Biochemist: What is the target, and where does the binder sit?

Structural biologist: It is an SsgA family regulator of sporulation and cell division. An 84-residue minibinder sits against its beta strands and neighbouring loops. Every structure and outcome here is a computed prediction, with nothing measured at the bench.

Biochemist: The target sequence is: MSVVEQYARARVLTDADLPGEDGGGSLPVVLRYDPDADPRAVRIGFPGPAPGPREWTFSRSLLERGLRSPAGSGDVRVWPCGRVQAVIELHSAQGTSVVQVESRALTRFLRRTYRAAAAGPVPGAGAAGPARGGTVAHGGGG

The starting binder, our first working design, is: QINGYSYDYILKNFDKFSAEQRLKILEEAKRRFKKASGKDLLDVIALGSKKVLRKALEANFKDPEEVDFIDELSILMFPNVLKD

Co-folded model of the target and the binder:
């Protein structure tokens, strides 16, 4: 599979952790890219048992632009923070999370996404799988 | 005052703050600007003009010390974005 998954060390600050209070400490976030699902999109999420509500999808180009100057679309804003850090703001109905991570980690992730996109789909992998999310009827019936 | 530090102390000692401390200071400035203007400070910074930033701060804050602080903080944190 061409899927890219990268954990990055981050400081995550929520509305409750902002000024006058130390944040929640360093923790991993997960960056994902699946060129078969959408070659222009990336995802960022917090590791844990419920990835759906704690994951954001946004354009890879937004991430690229945000490393140079504040850029945003929808629930995601990316901006440079000093010389070596970047920030990803993640908005939801529950509030705003601010993810501070080294710019090098984001640049590395982007390079990996371009390598995965250039490699193209792997013949026979996932894409050739049965439509069993649909209804492929094997004799195995259940 | 932000995070227990005066504006002058923050600006004069900015190089001594950690990246996390600088971010917390900026996040408070963003919160104050959002409260005063209804707008995101980053949208103004992204326009790339020191003059435009200054005018936006003056239009939304009455306290000239706060205007000066957020202006200088923004220039310190976005030196490759804000020009002129």
């Amino acid at each position: 599979m061409s899927v890219v998954e990268q954990y990055a060390r981050a400081r995550v600050l929520t509305d409750a952790d902002l000024p006058g209070e130390d944040g929640g400490g360093s923790l991993p976030v997960v960056l994902r890219y699946d060129p078969d699902a959408d070659p222009r999109a990336v995802r960022i999420g917090f590791p844990g048992p419920a990835p759906g509500p704690r994951e954001w999808t946004f354009s890879r180009s937004l991430l690229e632009r945000g490393l140079r100057s504040p850029a945003g679309s929808g629930d995601v804003r990316v901006w440079p923070c000093g010389r070596v850090q970047a920030v990803i703001e993640l908005h939801s109905a529950q509030g705003t999370s601010v993810v501070q991570v080294e710019s090098r980690a984001l640049t590395r992730f982007l390079r990996r996404t371009y390598r995965a996109a250039a490699a193209g789909p792997v013949p026979g992998a996932g894409a050739a799988g049965p439509a069993r999310g649909g209804t492929v009827a094997h004799g195995g019936g259940g | 005052q932000i995070n227990g530090y005066s504006y002058d102390y923050i600006l004069k000692n900015f190089d001594k703050f950690s990246a996390e401390q600088r971010l917390k200071i900026l996040e408070e400035a963003k919160r104050r600007f959002k409260k005063a203007s209804g707008k995101d400070l980053l949208d103004v910074i992204a326009l790339g003009s020191k003059k435009v930033l200054r005018k936006a701060l003056e239009a939304n804050f009455k306290d000239p010390e706060e205007v000066d602080f957020i202006d200088e903080l923004s220039i310190l944190m976005f030196p490759n974005v804000l020009k002129d």

Take I45->L, in the binder's third helix, where isoleucine just grazes target P70. Is this variant worse at binding?

Structural biologist: Yes, it is predicted to be far worse. It has no reliable placement on the target, and so slight an original contact doesn't explain why.

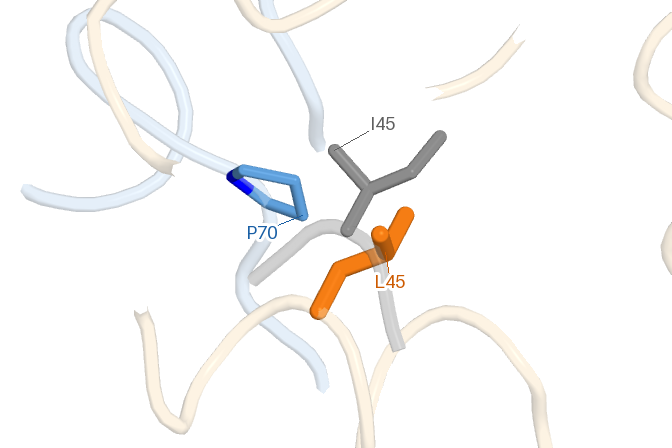
I45->L beside target P70, with the old side chain gray, the new one orange and the target blue. These views use one predicted model apiece and draw its polar contacts as dashes; only those that persist from model to model count as bonds in the text.

Biochemist: In that helix, D43 forms a salt bridge with target R77. Tell me whether D43->F gains or loses affinity.

Structural biologist: It loses a great deal of predicted affinity. No convincing complex emerges, plausibly because phenylalanine cannot balance the arginine's charge.

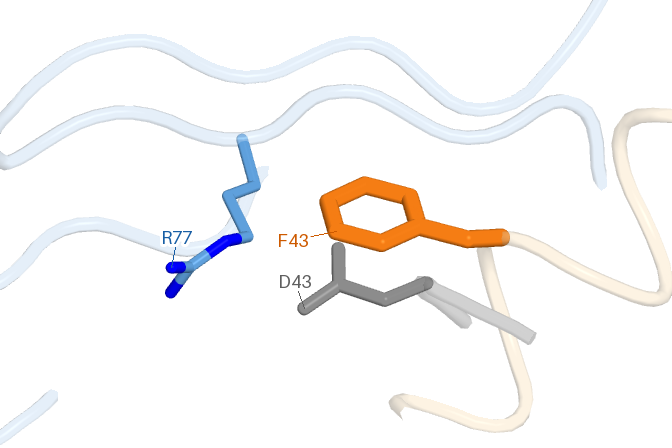
D43->F with target R77.

Biochemist: The binder's loop residue F78 rests on target P70 and W79. Does F78->Q reduce affinity?

Structural biologist: Yes, computed affinity seems to decrease. The binding position becomes uncertain; a polar amide probably suits those rings poorly.

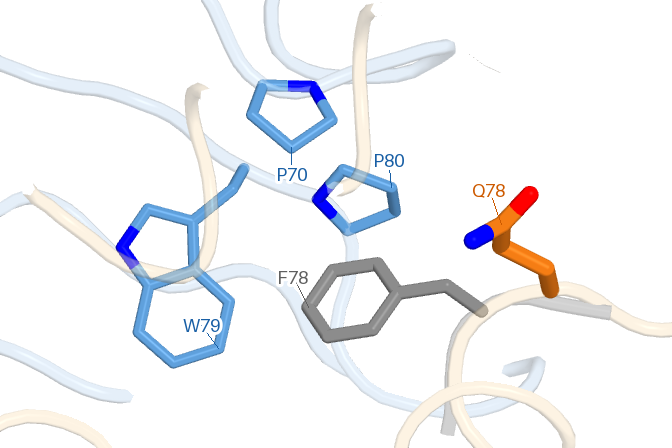
F78->Q, overlaid on the earlier design's pose, with target P70, W79 and P80.

Biochemist: L26, in the binder's second helix, leans on target W79. Would one anticipate weaker binding from L26->V?

Structural biologist: No, better binding is predicted, and this becomes the working design. Valine still touches W79, and binder M77 now meets target C81. The shorter side chain may let the surfaces settle closer.

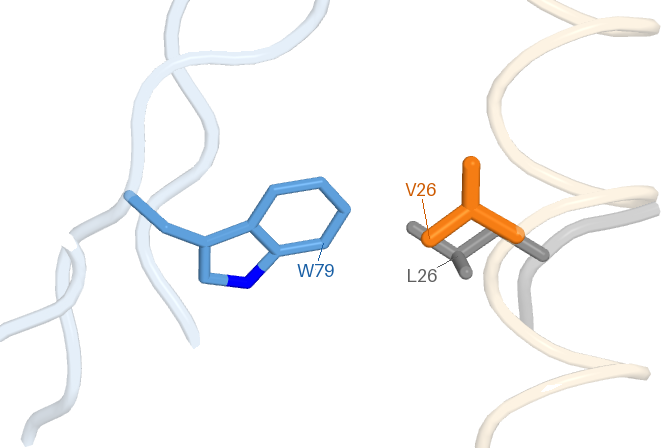
L26->V with target W79.

Biochemist: In K35->E/D43->E, the lysine has no lasting target contact, while the aspartate pairs with target R77. Is this worse than the working design?

Structural biologist: Yes, it is modelled as worse. Binder E35 makes no steady contact either, and E43 keeps the bridge. The longer acid might fit less well, but the two edits cannot be separated.

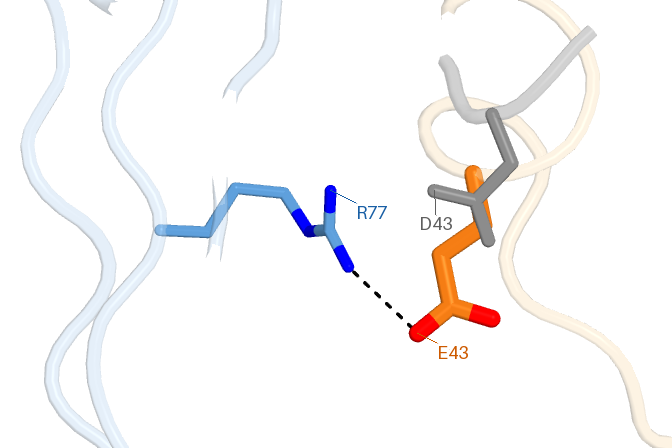
D43->E with target R77.

Biochemist: E20->R/K30->R alters the second helix. E20 lies against target R11, bridging to it, near the like charge of target D22; K30 pairs with target E89. Does affinity rise or fall?

Structural biologist: Predicted affinity rises, and both edits are kept. Binder R20 rests on target L13, while R30 keeps the E89 bridge despite target R77 nearby. Binder M77 gains a backbone hydrogen bond to target G82, though binder L23 leaves target V98. Less repulsion from D22 may help, but neither edit can take sole credit.

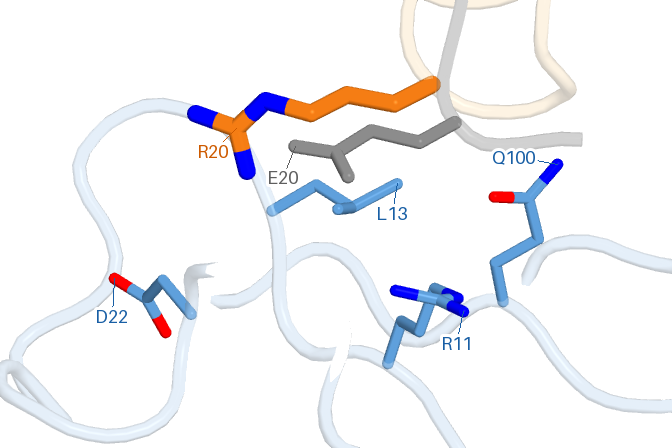
E20->R with target R11, L13, D22 and Q100.

Biochemist: The binder's loop residue V81 touches target S69 and P70. Does V81->F reduce affinity?

Structural biologist: Yes, computed affinity seems to drop sharply. Phenylalanine keeps only S69, and binder R20, A46 and M77 lose contact with target L13, P70 and G82, respectively. The bulky ring probably shifts the binder.

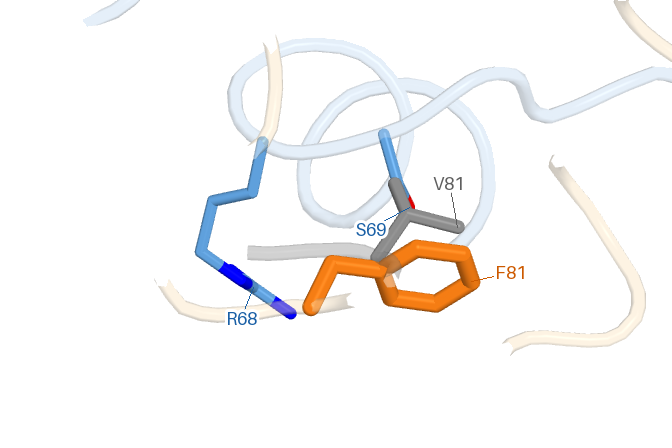
V81->F, with the old binder overlaid on the new pose, beside target R68 and S69.

Biochemist: Binder F78 now sits against target P70, W79 and P80. Would one expect F78->H to bind less well?

Structural biologist: Yes, much weaker binding is expected. Histidine touches target S69 and P70 but leaves W79 and P80, suggesting that this patch prefers a larger, less polar ring.

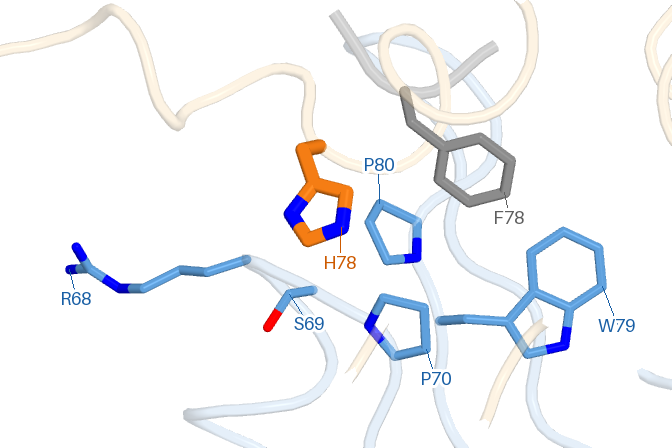
F78->H with target S69, P70, W79 and P80.

Biochemist: D43->Y/I45->E replaces an acid paired with target R77 and a side chain skimming target P70. Is it worse at binding?

Structural biologist: Yes, far worse in the prediction, with no dependable bound arrangement. Losing the salt bridge is a plausible cause, though either edit could be responsible.

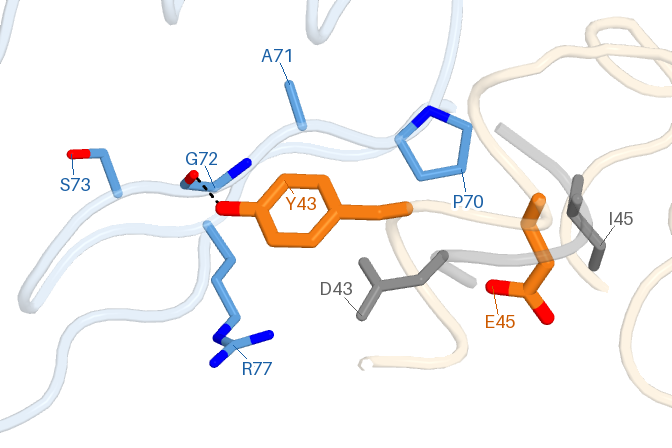
D43->Y/I45->E with target P70, A71, G72, S73 and R77.

Biochemist: Binder R20 touches target L13, and D40, in a binder loop, bridges to target R77. Tell me whether R20->K/D40->L gains or loses affinity.

Structural biologist: It loses heavily in computed affinity and cannot be placed with confidence. Lysine preserves the positive charge, so I suspect the missing acid, but the pair doesn't establish that.

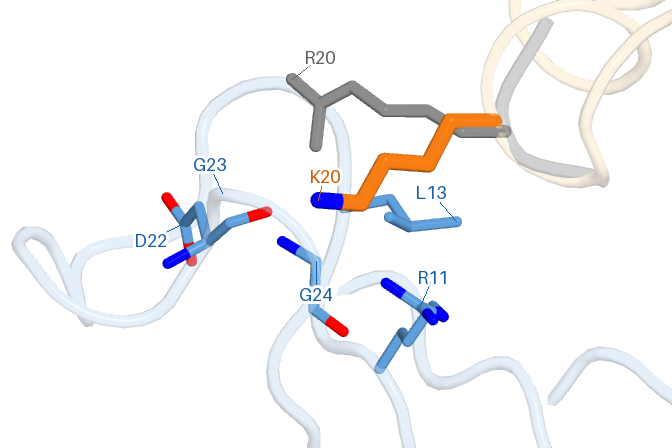
R20->K, overlaid on the earlier design's pose, with target R11, L13 and D22.

Biochemist: Binder L23 nestles among target L13, W79, V87 and Q100. M77, in the fifth helix, touches target C81 and bonds to G82. Does L23->S/M77->N reduce affinity?

Structural biologist: Yes, predicted affinity seems to fall steeply. Asparagine retains both contacts, whereas serine only brushes its neighbours. That points toward lost hydrophobic packing at binder position 23, without isolating it.

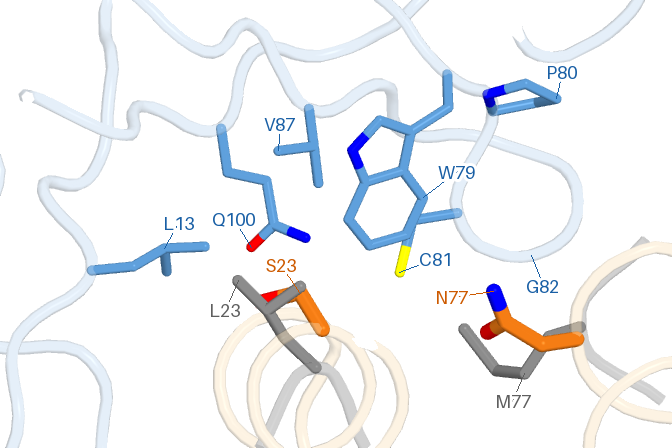
L23->S/M77->N with target L13, W79, C81, G82, V87 and Q100.

Biochemist: E27, in the binder's second helix, lies near another acid, target E89. Would one anticipate weaker binding from E27->L?

Structural biologist: No, stronger binding is expected, and the edit joins the working design. Leucine lies against target W79, while binder L23 and K24 pick up target V98 and L13, respectively. It probably trades charge repulsion for nonpolar contact.

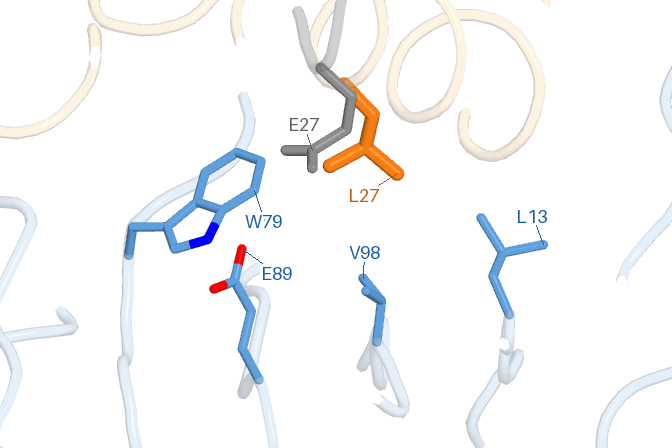
E27->L with target L13, W79, E89 and V98.

Biochemist: Binder L23 now contacts target L13, W79, C81, V98 and Q100. Is L23->F worse at binding?

Structural biologist: Yes, far worse as modelled. The ring loses C81 and Q100, and binder A19, R20 and K24 also shed contacts. It is probably too large for this hollow.

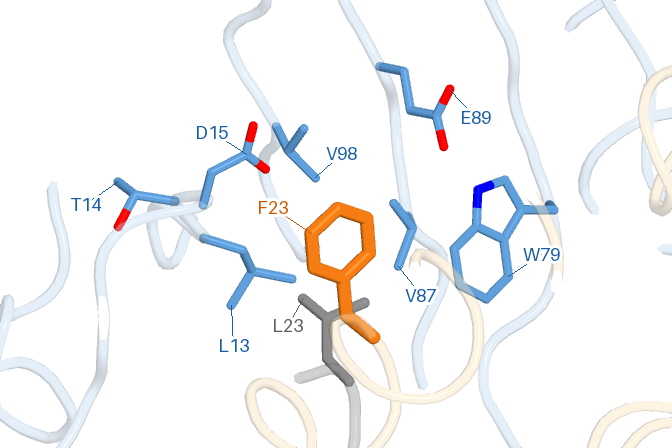
L23->F with target L13, W79, V87 and V98.

Biochemist: A46, in the binder's third helix, touches target P70. Does A46->K gain or lose affinity?

Structural biologist: Neither; predicted affinity is about the same, so alanine stays. Lysine also meets P70, perhaps through its hydrocarbon stem, with its charge left in solvent.

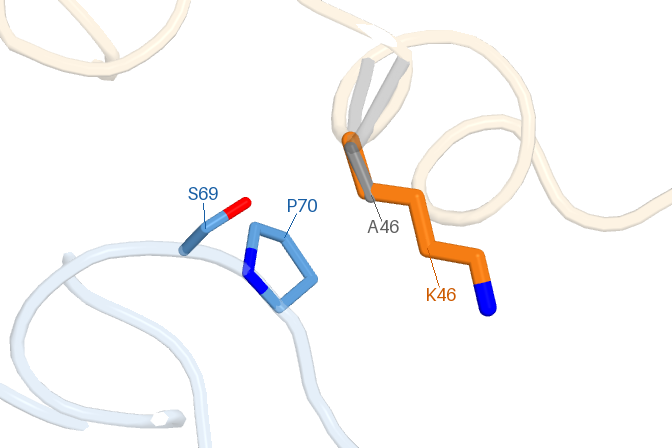
A46->K with target S69 and P70.

Biochemist: Binder R20 now touches target L13 and like-charged R11, and bridges to D22. Binder L42, in the third helix, rests on target P70 and W79. Does R20->N/L42->D reduce affinity?

Structural biologist: Yes, computed affinity seems to decrease greatly. Asparagine hydrogen-bonds to target D22 and the G23 backbone, while aspartate loses W79 and sits near target E89. Swapping packing for repulsion looks costly, although both edits may contribute.

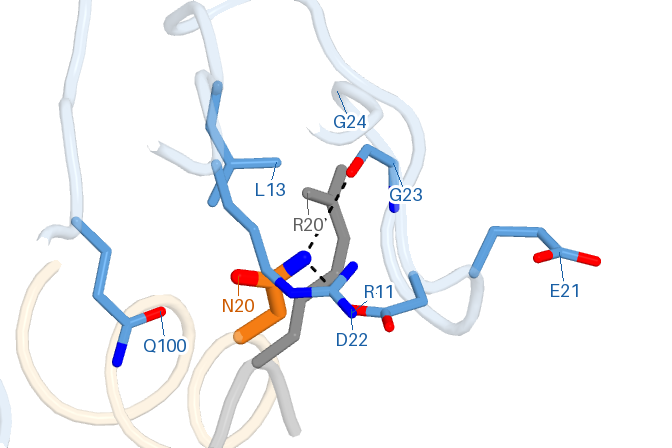
R20->N with target R11, L13, D22 and G23.

Biochemist: Would one anticipate weaker binding from R20->H, replacing that same arginine beside target R11, L13 and D22?

Structural biologist: No, comparable binding is predicted, and arginine stays. Histidine keeps R11 and L13, loses the D22 bridge and hydrogen-bonds to target Q100. The bridge therefore seems replaceable.

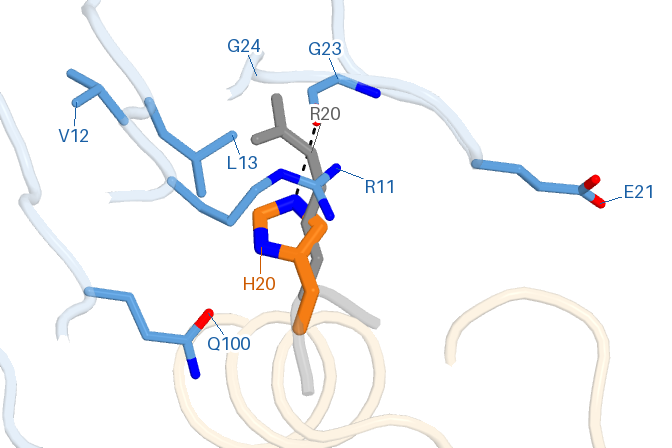
R20->H with target R11, L13 and Q100.

Biochemist: D40->T changes the loop aspartate paired with target R77. Is it worse than the working design?

Structural biologist: Yes, the prediction is far worse. Threonine hardly reaches R77, and contacts gained by the binder's second helix don't compensate. The negative charge appears important here.

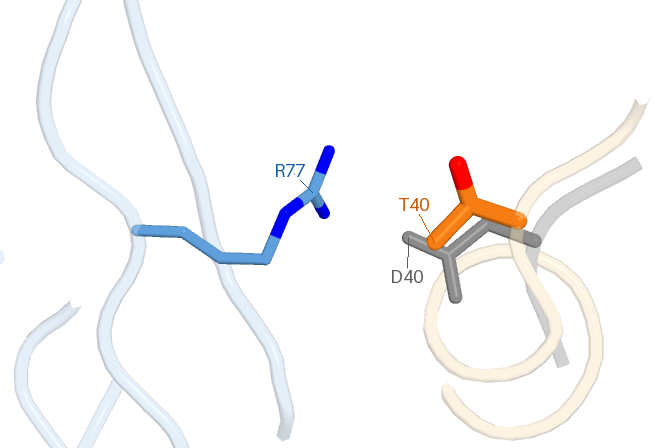
D40->T with target R77.

Biochemist: Binder F78 covers target P70, W79 and P80, while binder N80, in the same loop, skims target R68 and R83. Tell me whether F78->L/N80->R gains or loses affinity.

Structural biologist: It suffers a large predicted loss. Leucine misses W79, the new arginine only grazes R83, and binder L23, M77 and V81 lose contacts too. The missing aromatic ring, or added positive charge near target arginines, could explain it.

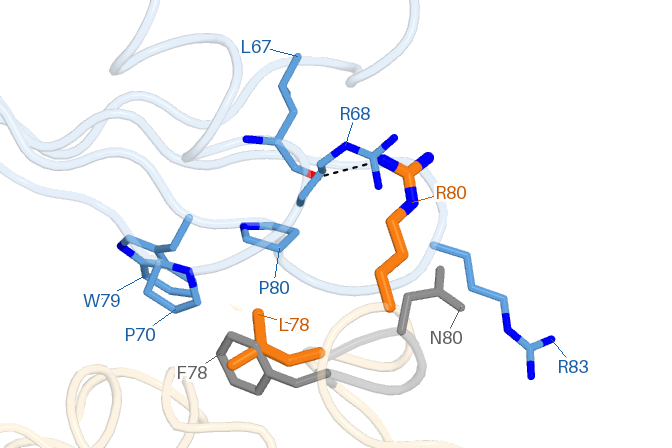
F78->L/N80->R with target R68, P70, W79, P80 and R83.

Biochemist: Which design comes out best overall?

Structural biologist: The one carrying E20->R/L26->V/E27->L/K30->R. It is predicted to bind far better than the start, with a confidently modelled interface.

Its sequence is: QINGYSYDYILKNFDKFSARQRLKIVLEARRRFKKASGKDLLDVIALGSKKVLRKALEANFKDPEEVDFIDELSILMFPNVLKD

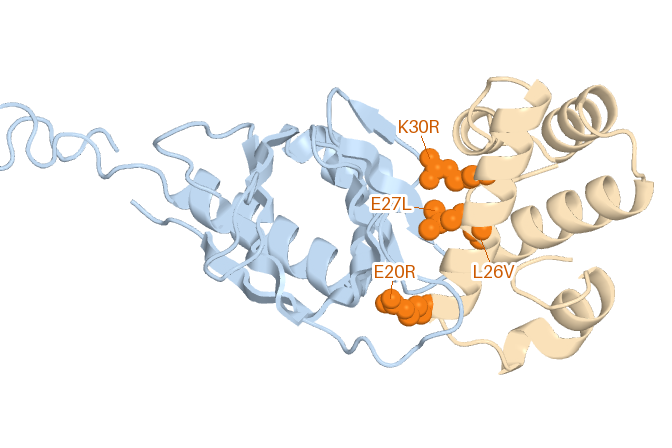
The final complex, with the target pale blue, the binder pale orange and side chains that differ from the start as orange spheres.

Biochemist: So what does this target want from a binder?

Structural biologist: The predictions favor closely fitted nonpolar side chains around target W79 and P70: binder L23, V26, L27, L42, F78 and V81. Beside these, they favor aspartates at binder positions 40 and 43 facing target R77, and the best design keeps a positive residue at 30 facing target E89. Binder position 20 accepts arginine or histidine, and 46 accepts alanine or lysine.

They argue against bulky rings at binder positions 23 and 81, polar replacements at 78, leucine at 45, removing either aspartate, and placing an acid near target E89.